# Tuning a minibinder against a Flavobacterium NlpE domain protein

The target is an NlpE N-terminal domain-containing protein from Flavobacterium, and the sequence used here may represent a single domain of it.

Target sequence: MKKIILFLLLSVSLYAQEQVFNVQRYCIDEQPFRQGECNVAGNEYSFVFLDTQKHTVVFFLTATKMKYKIVESGVFAPDRNYTFYILENEKGQVTMRINKQHTKIEFMYPNTHIYLTVGKSTKAVHYE

Its binding site spans several strands and neighboring loops, where it meets an 84-residue helical minibinder.

Starting binder: QEPPVTEEQLERIREELEEILKDLPDALKKASRAMVELLKQDPNATLQDVAAAILQVFTDIDDEASDRAVKRIRDFFQRELRKQ

Predicted starting complex, target first:
């Protein structure tokens, strides 16, 4: 009993530290209040690294790297199928949201939204 | 839908990392370890999974040399993906 409980706790710890989302398609909407429009779209390899222990998000979009601190998170009130994250860096704040199925991630900048279709999240590999 | 990474691809990845990261030996060591650990945990890891494991090393590094290395690594993986 005790050995089984310890093993389960160790397994949960290993899975809970950070996640990587492999971006399969991105859509940049520079007019976010209009339906269904992507000004720029593509499928170049991109990634979102989410680390809730370090409170960081690192977003690799094509050749650009964007690093953020998580300052707040919770259930997204307008659509409870999403978790929101208020992200901040030297350029300002952005709201990121991830759906419960972990198939969609959205970055909501004041005048630009970036919509991501992602594959199943994987646990990030730990290294020293 | 992506196939597991092949030994030939891993060979090319290691050679390219050694060239790109020749002046960043700590990053090279961490990237190599990350690849080994990924493949131990997931023998069906894809090219995209390998790229993610390597790029994770650079989430905590913010200097100009590492930023240049990231761009080269991304370009290399994009080329490898197009071969599939």
């Amino acid at each position: 009993m005790k050995k089984i409980i310890l093993f389960l706790l160790l397994s949960v710890s290993l899975y809970a530290q950070e996640q990587v989302f492999n971006v399969q398609r991105y859509c940049i909407d520079e007019q976010p209040f209009r339906q269904g429009e992507c000004n720029v779209a593509g499928n170049e390899y991109s990634f979102v690294f989410l680390d809730t222990q370090k409170h960081t998000v690192v977003f690799f979009l094509t050749a650009t790297k964007m690093k953020y601190k998580i300052v707040e998170s919770g259930v997204f009130a307008p659509d409870r199928n999403y978790t929101f994250y208020i992200l901040e860096n030297e350029k300002g704040q952005v709201t990121m949201r991830i759906n419960k199925q972990h198939t969609k991630i959205e970055f909501m900048y004041p005048n630009t939204h970036i919509y991501l279709t992602v594959g199943k999240s994987t646990k990030a590999v730990h290294y020293e | 839908q992506e196939p597991p990474v092949t030994e030939e691809q891993l060979e090319r990845i290691r050679e390219e990392l050694e060239e790109i990261l020749k002046d960043l030996p700590d990053a090279l060591k961490k990237a190599s370890r990350a690849m080994v650990e990924l493949l131990k945990q997931d023998p069906n890891a894809t090219l995209q999974d390998v790229a993610a494991a390597i790029l994770q090393v650079f989430t905590d590094i913010d200097d100009e040399a590492s930023d240049r290395a990231v761009k080269r690594i991304r370009d290399f993986f994009q080329r490898e993906l197009r071969k599939q």

The target's strands present a hydrophobic patch of Phe47, Phe49, Val58 and Phe60, along with the positively charged Lys65 and Lys67. Its loops contribute Glu44, Tyr45, Lys54, Thr62 and Ala63, and its tail adds Val125 and Tyr127. The binder lays helix 3 across the patch, while helix 2 meets the tail and helix 4 reaches the loops.

All structures and binding effects described here come from computation rather than measurement. Each mutant is compared with its parent, the best design up to that point, and its substitutions are carried forward only if it improves on that parent.

## Lysine 71 to methionine

Changing lysine 71 to methionine in binder helix 4 increases predicted affinity, making this mutant the parent. Lys71 only grazes the target's Ala63, whereas Met71 rests against it. An uncharged, flexible side chain is probably a better partner for alanine's methyl group.

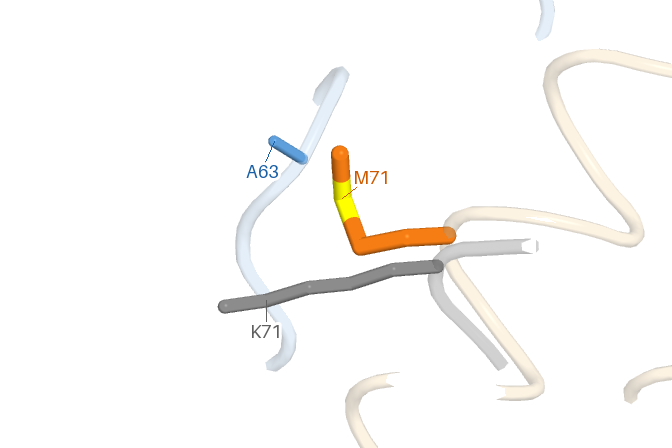
Lysine 71 to methionine, with the old side chain in gray, the new one in orange and the target's Ala63 in blue. In every panel, a dashed line is a polar contact in that particular model; the description keeps to bonds found in a majority of the models.

## Alanine 51 to lysine

Predicted affinity decreases sharply when alanine 51, in helix 3, becomes lysine. Ala51 sits against the target's Phe47, but the mutant cannot be placed reliably on the target. A long, charged side chain likely has no room beside that ring.

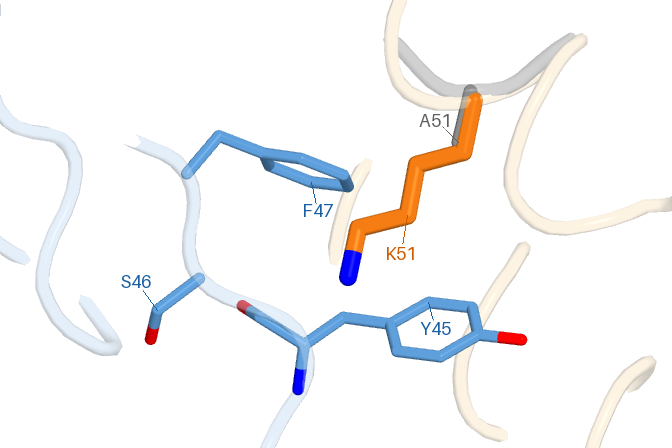
Alanine 51 to lysine, overlaid on the parent's pose beside target Tyr45, Ser46 and Phe47.

## Glutamine 78 to arginine

Glutamine 78 to arginine, in helix 4, leaves predicted affinity about the same. Gln78 touches the target's Glu44, while Arg78 forms a salt bridge with it and also meets target Tyr45. The charge pair may only repay the cost of shedding water, and the parent keeps Gln78.

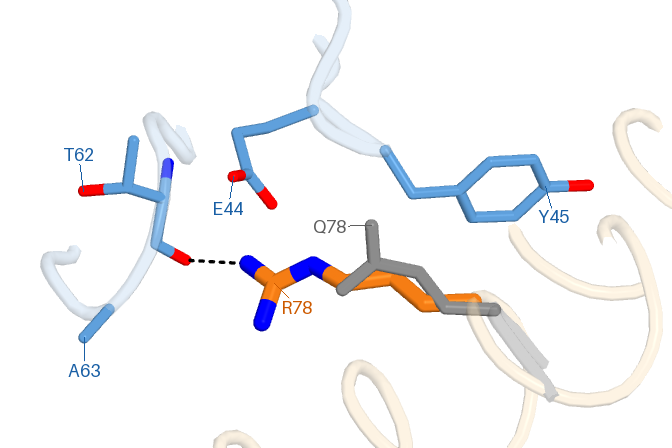
Glutamine 78 to arginine, with target Glu44, Tyr45, Thr62 and Ala63.

## Phenylalanine 58 to tryptophan

With phenylalanine 58 changed to tryptophan in helix 3, predicted affinity decreases. Trp58 keeps the backbone hydrogen bond to target Lys65 and adds contact with target Phe60. However, the binder's Thr59 loses that same Phe60, and its Gln48 leaves target Asn22 and Phe47. The larger ring seems to disturb how the helix sits.

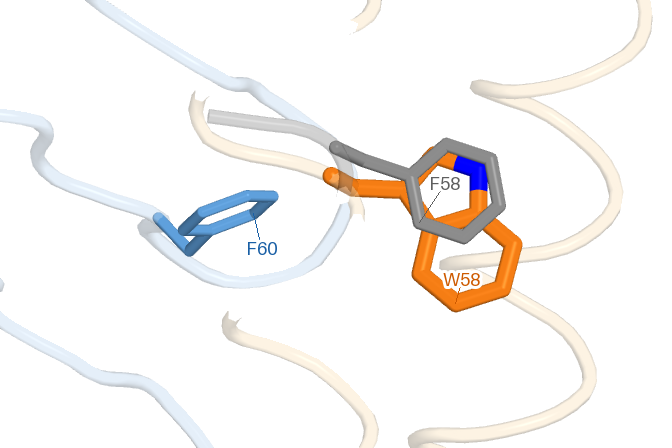
Phenylalanine 58 to tryptophan, beside target Phe60.

## Threonine 59 to aspartate

Threonine 59 to aspartate brings a large decrease in predicted affinity. In the parent, this helix 3 residue nestles among the target's Phe49, Val58 and Phe60. The mutant has no dependable binding pose, plausibly because burying a negative charge among those hydrophobic groups is costly.

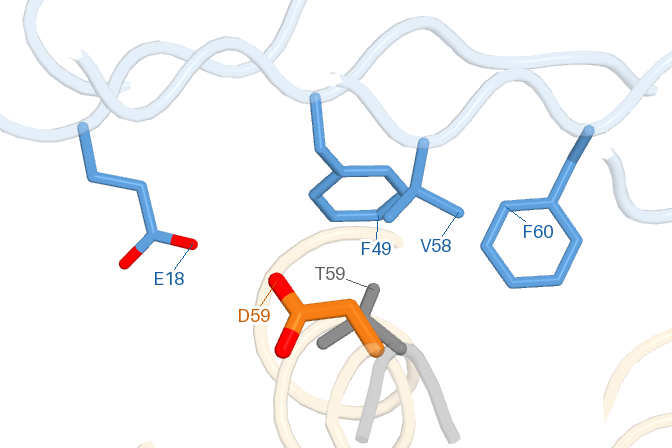
Threonine 59 to aspartate, with target Glu18, Phe49, Val58 and Phe60.

## Glutamate 37 to histidine

In helix 2, changing glutamate 37 to histidine decreases predicted affinity. Glu37 just brushes the target's Val125 and His126, whereas His37 leans on the valine and hydrogen bonds to the backbone of His126. Meanwhile, binder Gln48 loses target Phe47, so the gain at the tail may come at the central patch's expense.

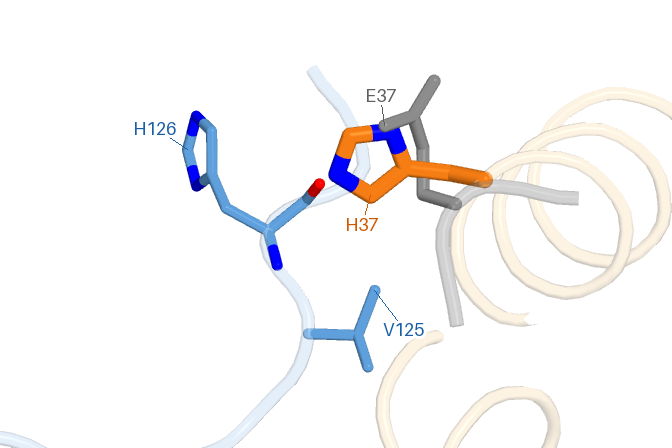
Glutamate 37 to histidine, next to target Val125 and His126.

## Glutamate 2 to tryptophan and glutamine 78 to arginine

Pairing glutamate 2 to tryptophan with glutamine 78 to arginine decreases predicted affinity. Glu2, in the binder's opening loop, hydrogen bonds to target Tyr45, but Trp2 finds no lasting partner. Arg78 now hardly reaches target Glu44. Since the arginine alone is neutral in this parent, the tryptophan is the likelier cause.

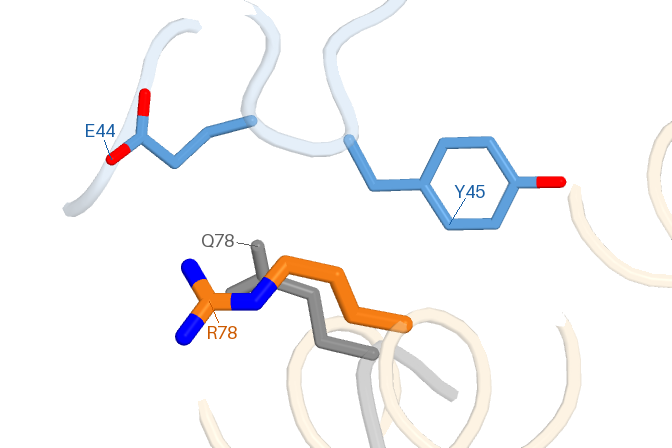
Glutamine 78 to arginine, with target Glu44 and Tyr45.

## Glutamate 2 to histidine and alanine 53 to valine

This mutant combines glutamate 2 to histidine with alanine 53 to valine, and predicted affinity decreases. In helix 3, Val53 firms up a marginal contact with target Val125. But His2 gives up the hydrogen bond to target Tyr45, and the binder's Ala34 and Gln48 lose packing contacts. Either substitution could be responsible.

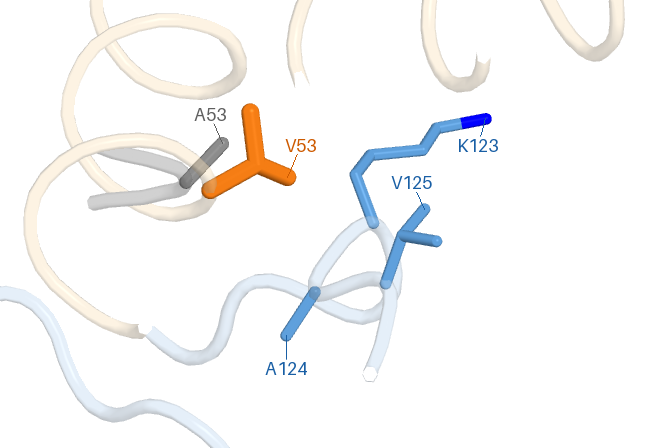
Alanine 53 to valine, near target Lys123, Ala124 and Val125.

## Aspartate 49 to serine and valine 57 to isoleucine

Two helix 3 substitutions, aspartate 49 to serine and valine 57 to isoleucine, together decrease predicted affinity. Ser49 loses aspartate's faint contacts with target Asn22 and Thr122, while Ile57 lies against target Tyr127 just as valine does. These modest differences do not clearly explain the result.

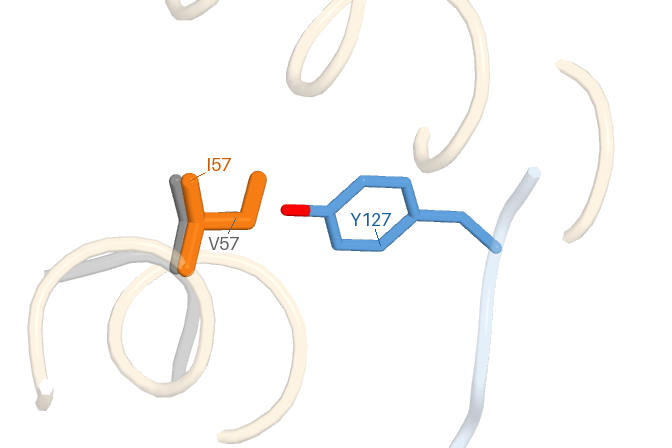
Valine 57 to isoleucine, beside target Tyr127.

## Glutamine 56 to valine

Predicted affinity decreases on changing glutamine 56 to valine in helix 3. Gln56 touches the target's Phe49 and hydrogen bonds to its Glu18 and the backbone of its Val125. Val56 retains only the Phe49 contact, suggesting that glutamine's reach and polar tip are useful here.

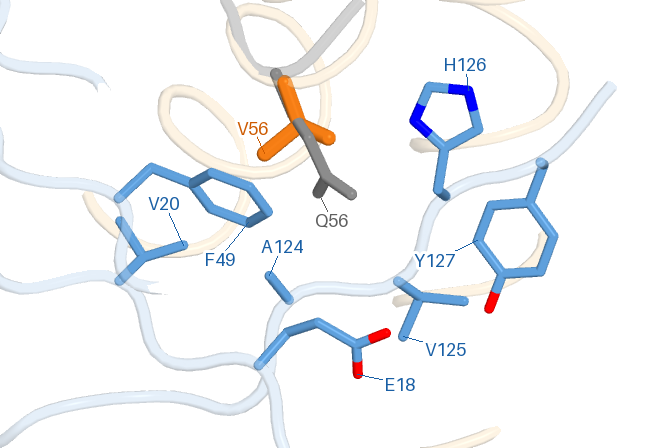
Glutamine 56 to valine, among target residues including Glu18, Phe49 and Val125.

## Phenylalanine 58 to valine

Changing phenylalanine 58 to valine greatly decreases predicted affinity, and the mutant's position on the target is uncertain. Phe58 bonds to target Lys65 through its backbone, which valine could also do. The ring may instead support the binder's own fold, a job too big for valine.

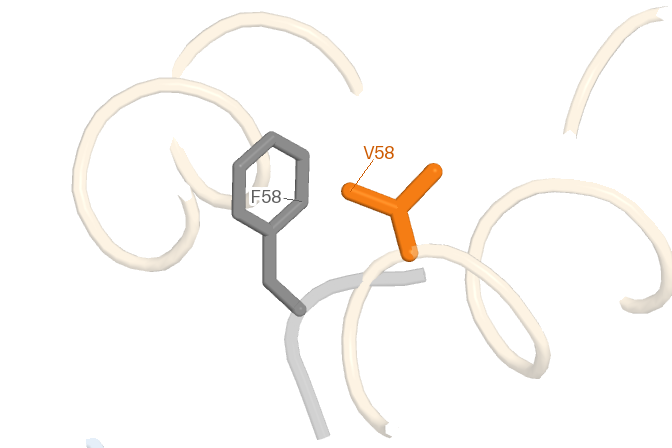
Phenylalanine 58 to valine, with no target residue near enough to show.

## Glutamine 48 to histidine and valine 70 to methionine

When glutamine 48 to histidine accompanies valine 70 to methionine, predicted affinity holds roughly steady. In helix 3, His48 keeps target Asn22 and Tyr45 but loses Phe47. In helix 4, Met70 keeps target Phe60 and also reaches Lys65. The effects could be small or could cancel, and neither substitution is retained.

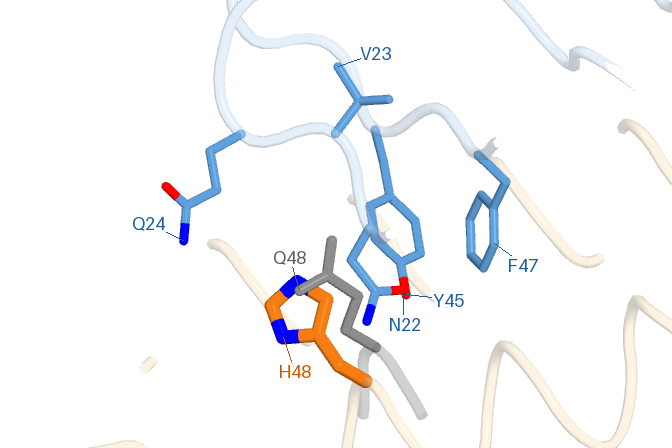
Glutamine 48 to histidine, with target residues including Asn22, Tyr45 and Phe47.

## Aspartate 62 to threonine and aspartate 67 to glutamate

Aspartate 62 to threonine plus aspartate 67 to glutamate produces a steep decrease in predicted affinity. The parent's loop residue Asp62 forms salt bridges with target Lys65 and Lys67, and Asp67 in helix 4 also pairs with Lys65. Thr62 lacks the charge, and Glu67, though still acidic, makes no stable contact. Losing these bridges together probably explains the drop, though each substitution's share is unknown.

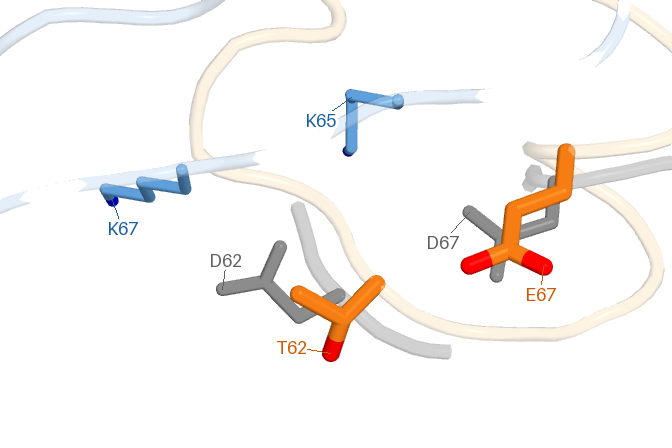
Aspartate 62 to threonine and aspartate 67 to glutamate, with target Lys65 and Lys67.

## Glutamine 48 to leucine and glutamine 78 to histidine

Combining glutamine 48 to leucine with glutamine 78 to histidine makes little difference to predicted affinity. Leu48 keeps target Asn22 and Phe47 but lets go of Tyr45. His78 trades target Glu44 for that tyrosine, touching it and hydrogen bonding to its backbone. The contacts seem merely redistributed, and the parent stays.

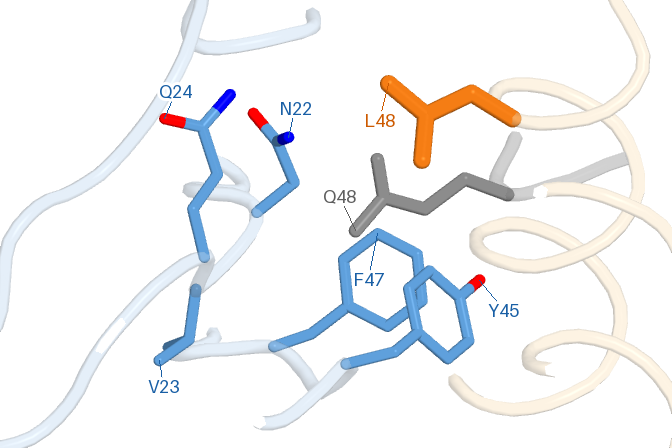
Glutamine 48 to leucine, with target residues including Asn22, Tyr45 and Phe47.

## Phenylalanine 58 to arginine

Predicted affinity decreases markedly with phenylalanine 58 to arginine. No trustworthy pose emerges, so the fate of the backbone bond to target Lys65 is unknown. Arginine is large but charged, which suggests that this position needs a hydrophobic ring and not just bulk.

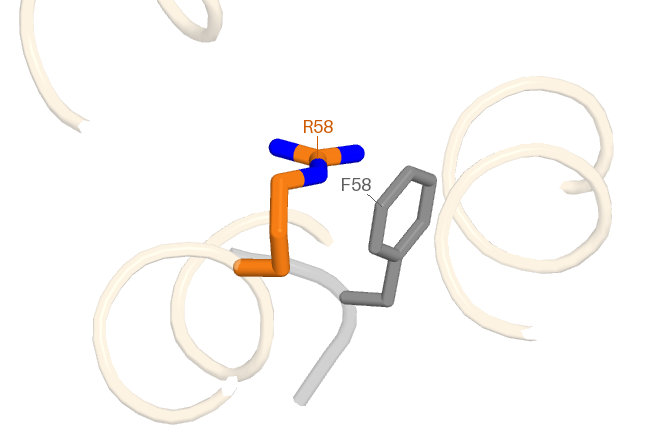
Phenylalanine 58 to arginine, with no target residue within drawing range.

## Leucine 38 to valine and isoleucine 61 to glutamate

Together, leucine 38 to valine and isoleucine 61 to glutamate greatly increase predicted affinity, and both pass into the parent. In helix 2, Val38 loses leucine's contact with target Val125, which the binder's Glu37 takes up. In the loop, Glu61 preserves the backbone hydrogen bond to target Lys65, although binder Asp62 loses its bridge to that lysine.

These contacts do not account for the gain. Extra negative charge near the target's lysines may help, but neither substitution is tested alone.

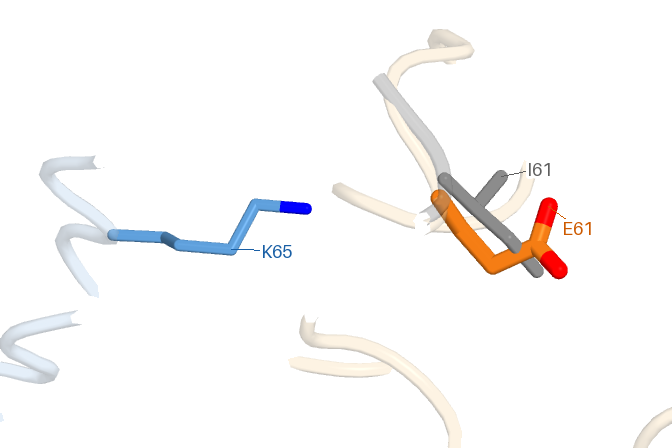
Isoleucine 61 to glutamate, beside target Lys65.

## Alanine 51 to isoleucine

Alanine 51 to isoleucine causes a large decrease in predicted affinity. Ile51 still meets target Phe47, but the binder's Glu2 and Leu47 lose target Tyr45, and its Gln48 loses target Asn22. Even hydrophobic bulk appears to wedge the surfaces apart, in keeping with the lysine result.

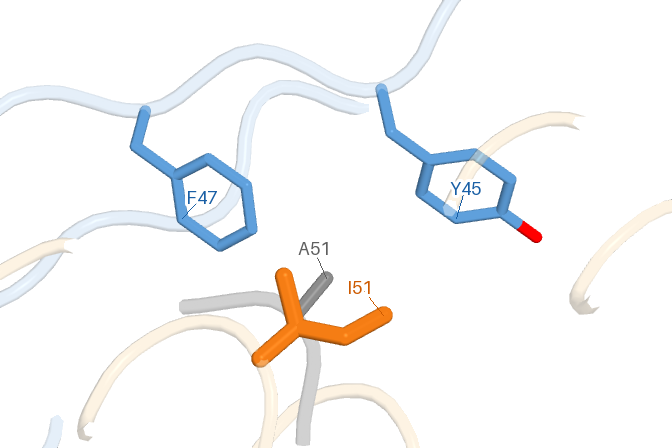
Alanine 51 to isoleucine, with target Tyr45 and Phe47.

## Arginine 74 to aspartate

Predicted affinity increases when arginine 74 becomes aspartate in helix 4, and this mutant takes over as parent. Both side chains lie against the target's Thr62 and Ala63, so the contacts offer no explanation. A shorter, acidic residue may better suit a surface that carries several lysines.

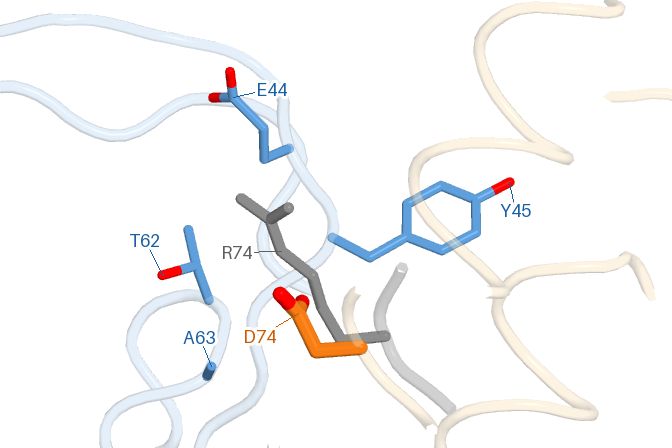
Arginine 74 to aspartate, with target Glu44, Tyr45, Thr62 and Ala63.

## Threonine 59 to valine

Changing threonine 59 to valine leaves predicted affinity essentially unchanged, so Thr59 stays. Val59 keeps contact with the target's Phe49 and Val58, though not its Phe60. Valine shares threonine's shape but lacks the hydroxyl. Taken with the aspartate result, this suggests that being compact and uncharged is what matters.

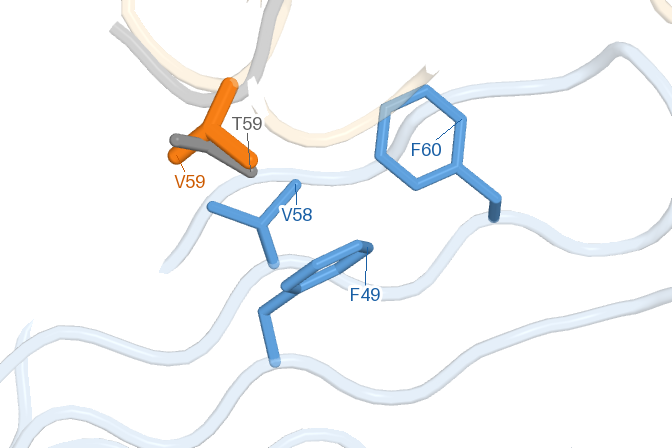
Threonine 59 to valine, with target Phe49, Val58 and Phe60.

## The resulting design

The best design carries lysine 71 to methionine, leucine 38 to valine, isoleucine 61 to glutamate and arginine 74 to aspartate. Its predicted affinity is far higher than the starting binder's, and its interface is modelled with confidence.

Final binder: QEPPVTEEQLERIREELEEILKDLPDALKKASRAMVEVLKQDPNATLQDVAAAILQVFTDEDDEASDRAVMRIDDFFQRELRKQ

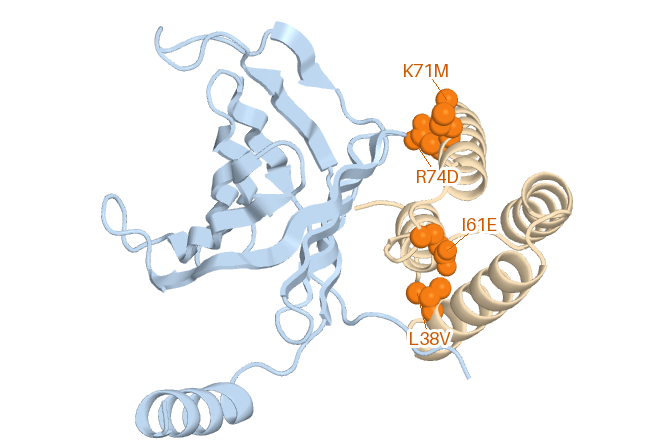
The whole complex, with the target in pale blue, the binder in pale orange and side chains that differ from the start as orange spheres.

## What this target wants from a binder

The predictions favor a close fit between binder helix 3 and the target's aromatic patch, carried by Ala51, Ala52, Leu55, Gln56 and Thr59. Position 51 does best tiny, and position 59 compact and uncharged. Glutamine is preferred to valine at 56, probably for its hydrogen bonds, and phenylalanine at 58 outperforms tryptophan, valine and arginine.

Around that center, the predictions favor acidic residues facing the target's Lys54, Lys65 and Lys67, supplied by the binder's Asp60, Glu61, Asp62 and Asp67. Near target Ala63, binder Met71 and Asp74 each improve on a positively charged residue. Binder Glu2 also seems worth keeping for its hydrogen bond to target Tyr45, while binder positions 48 and 78 appear more tolerant.

The modelled results argue against bulk at binder position 51, negative charge at 59, replacing the ring at 58, and stripping away the salt bridges to the target's lysines. They also caution against judging a substitution by its own new contacts, since a local gain can come with lost packing along helix 3.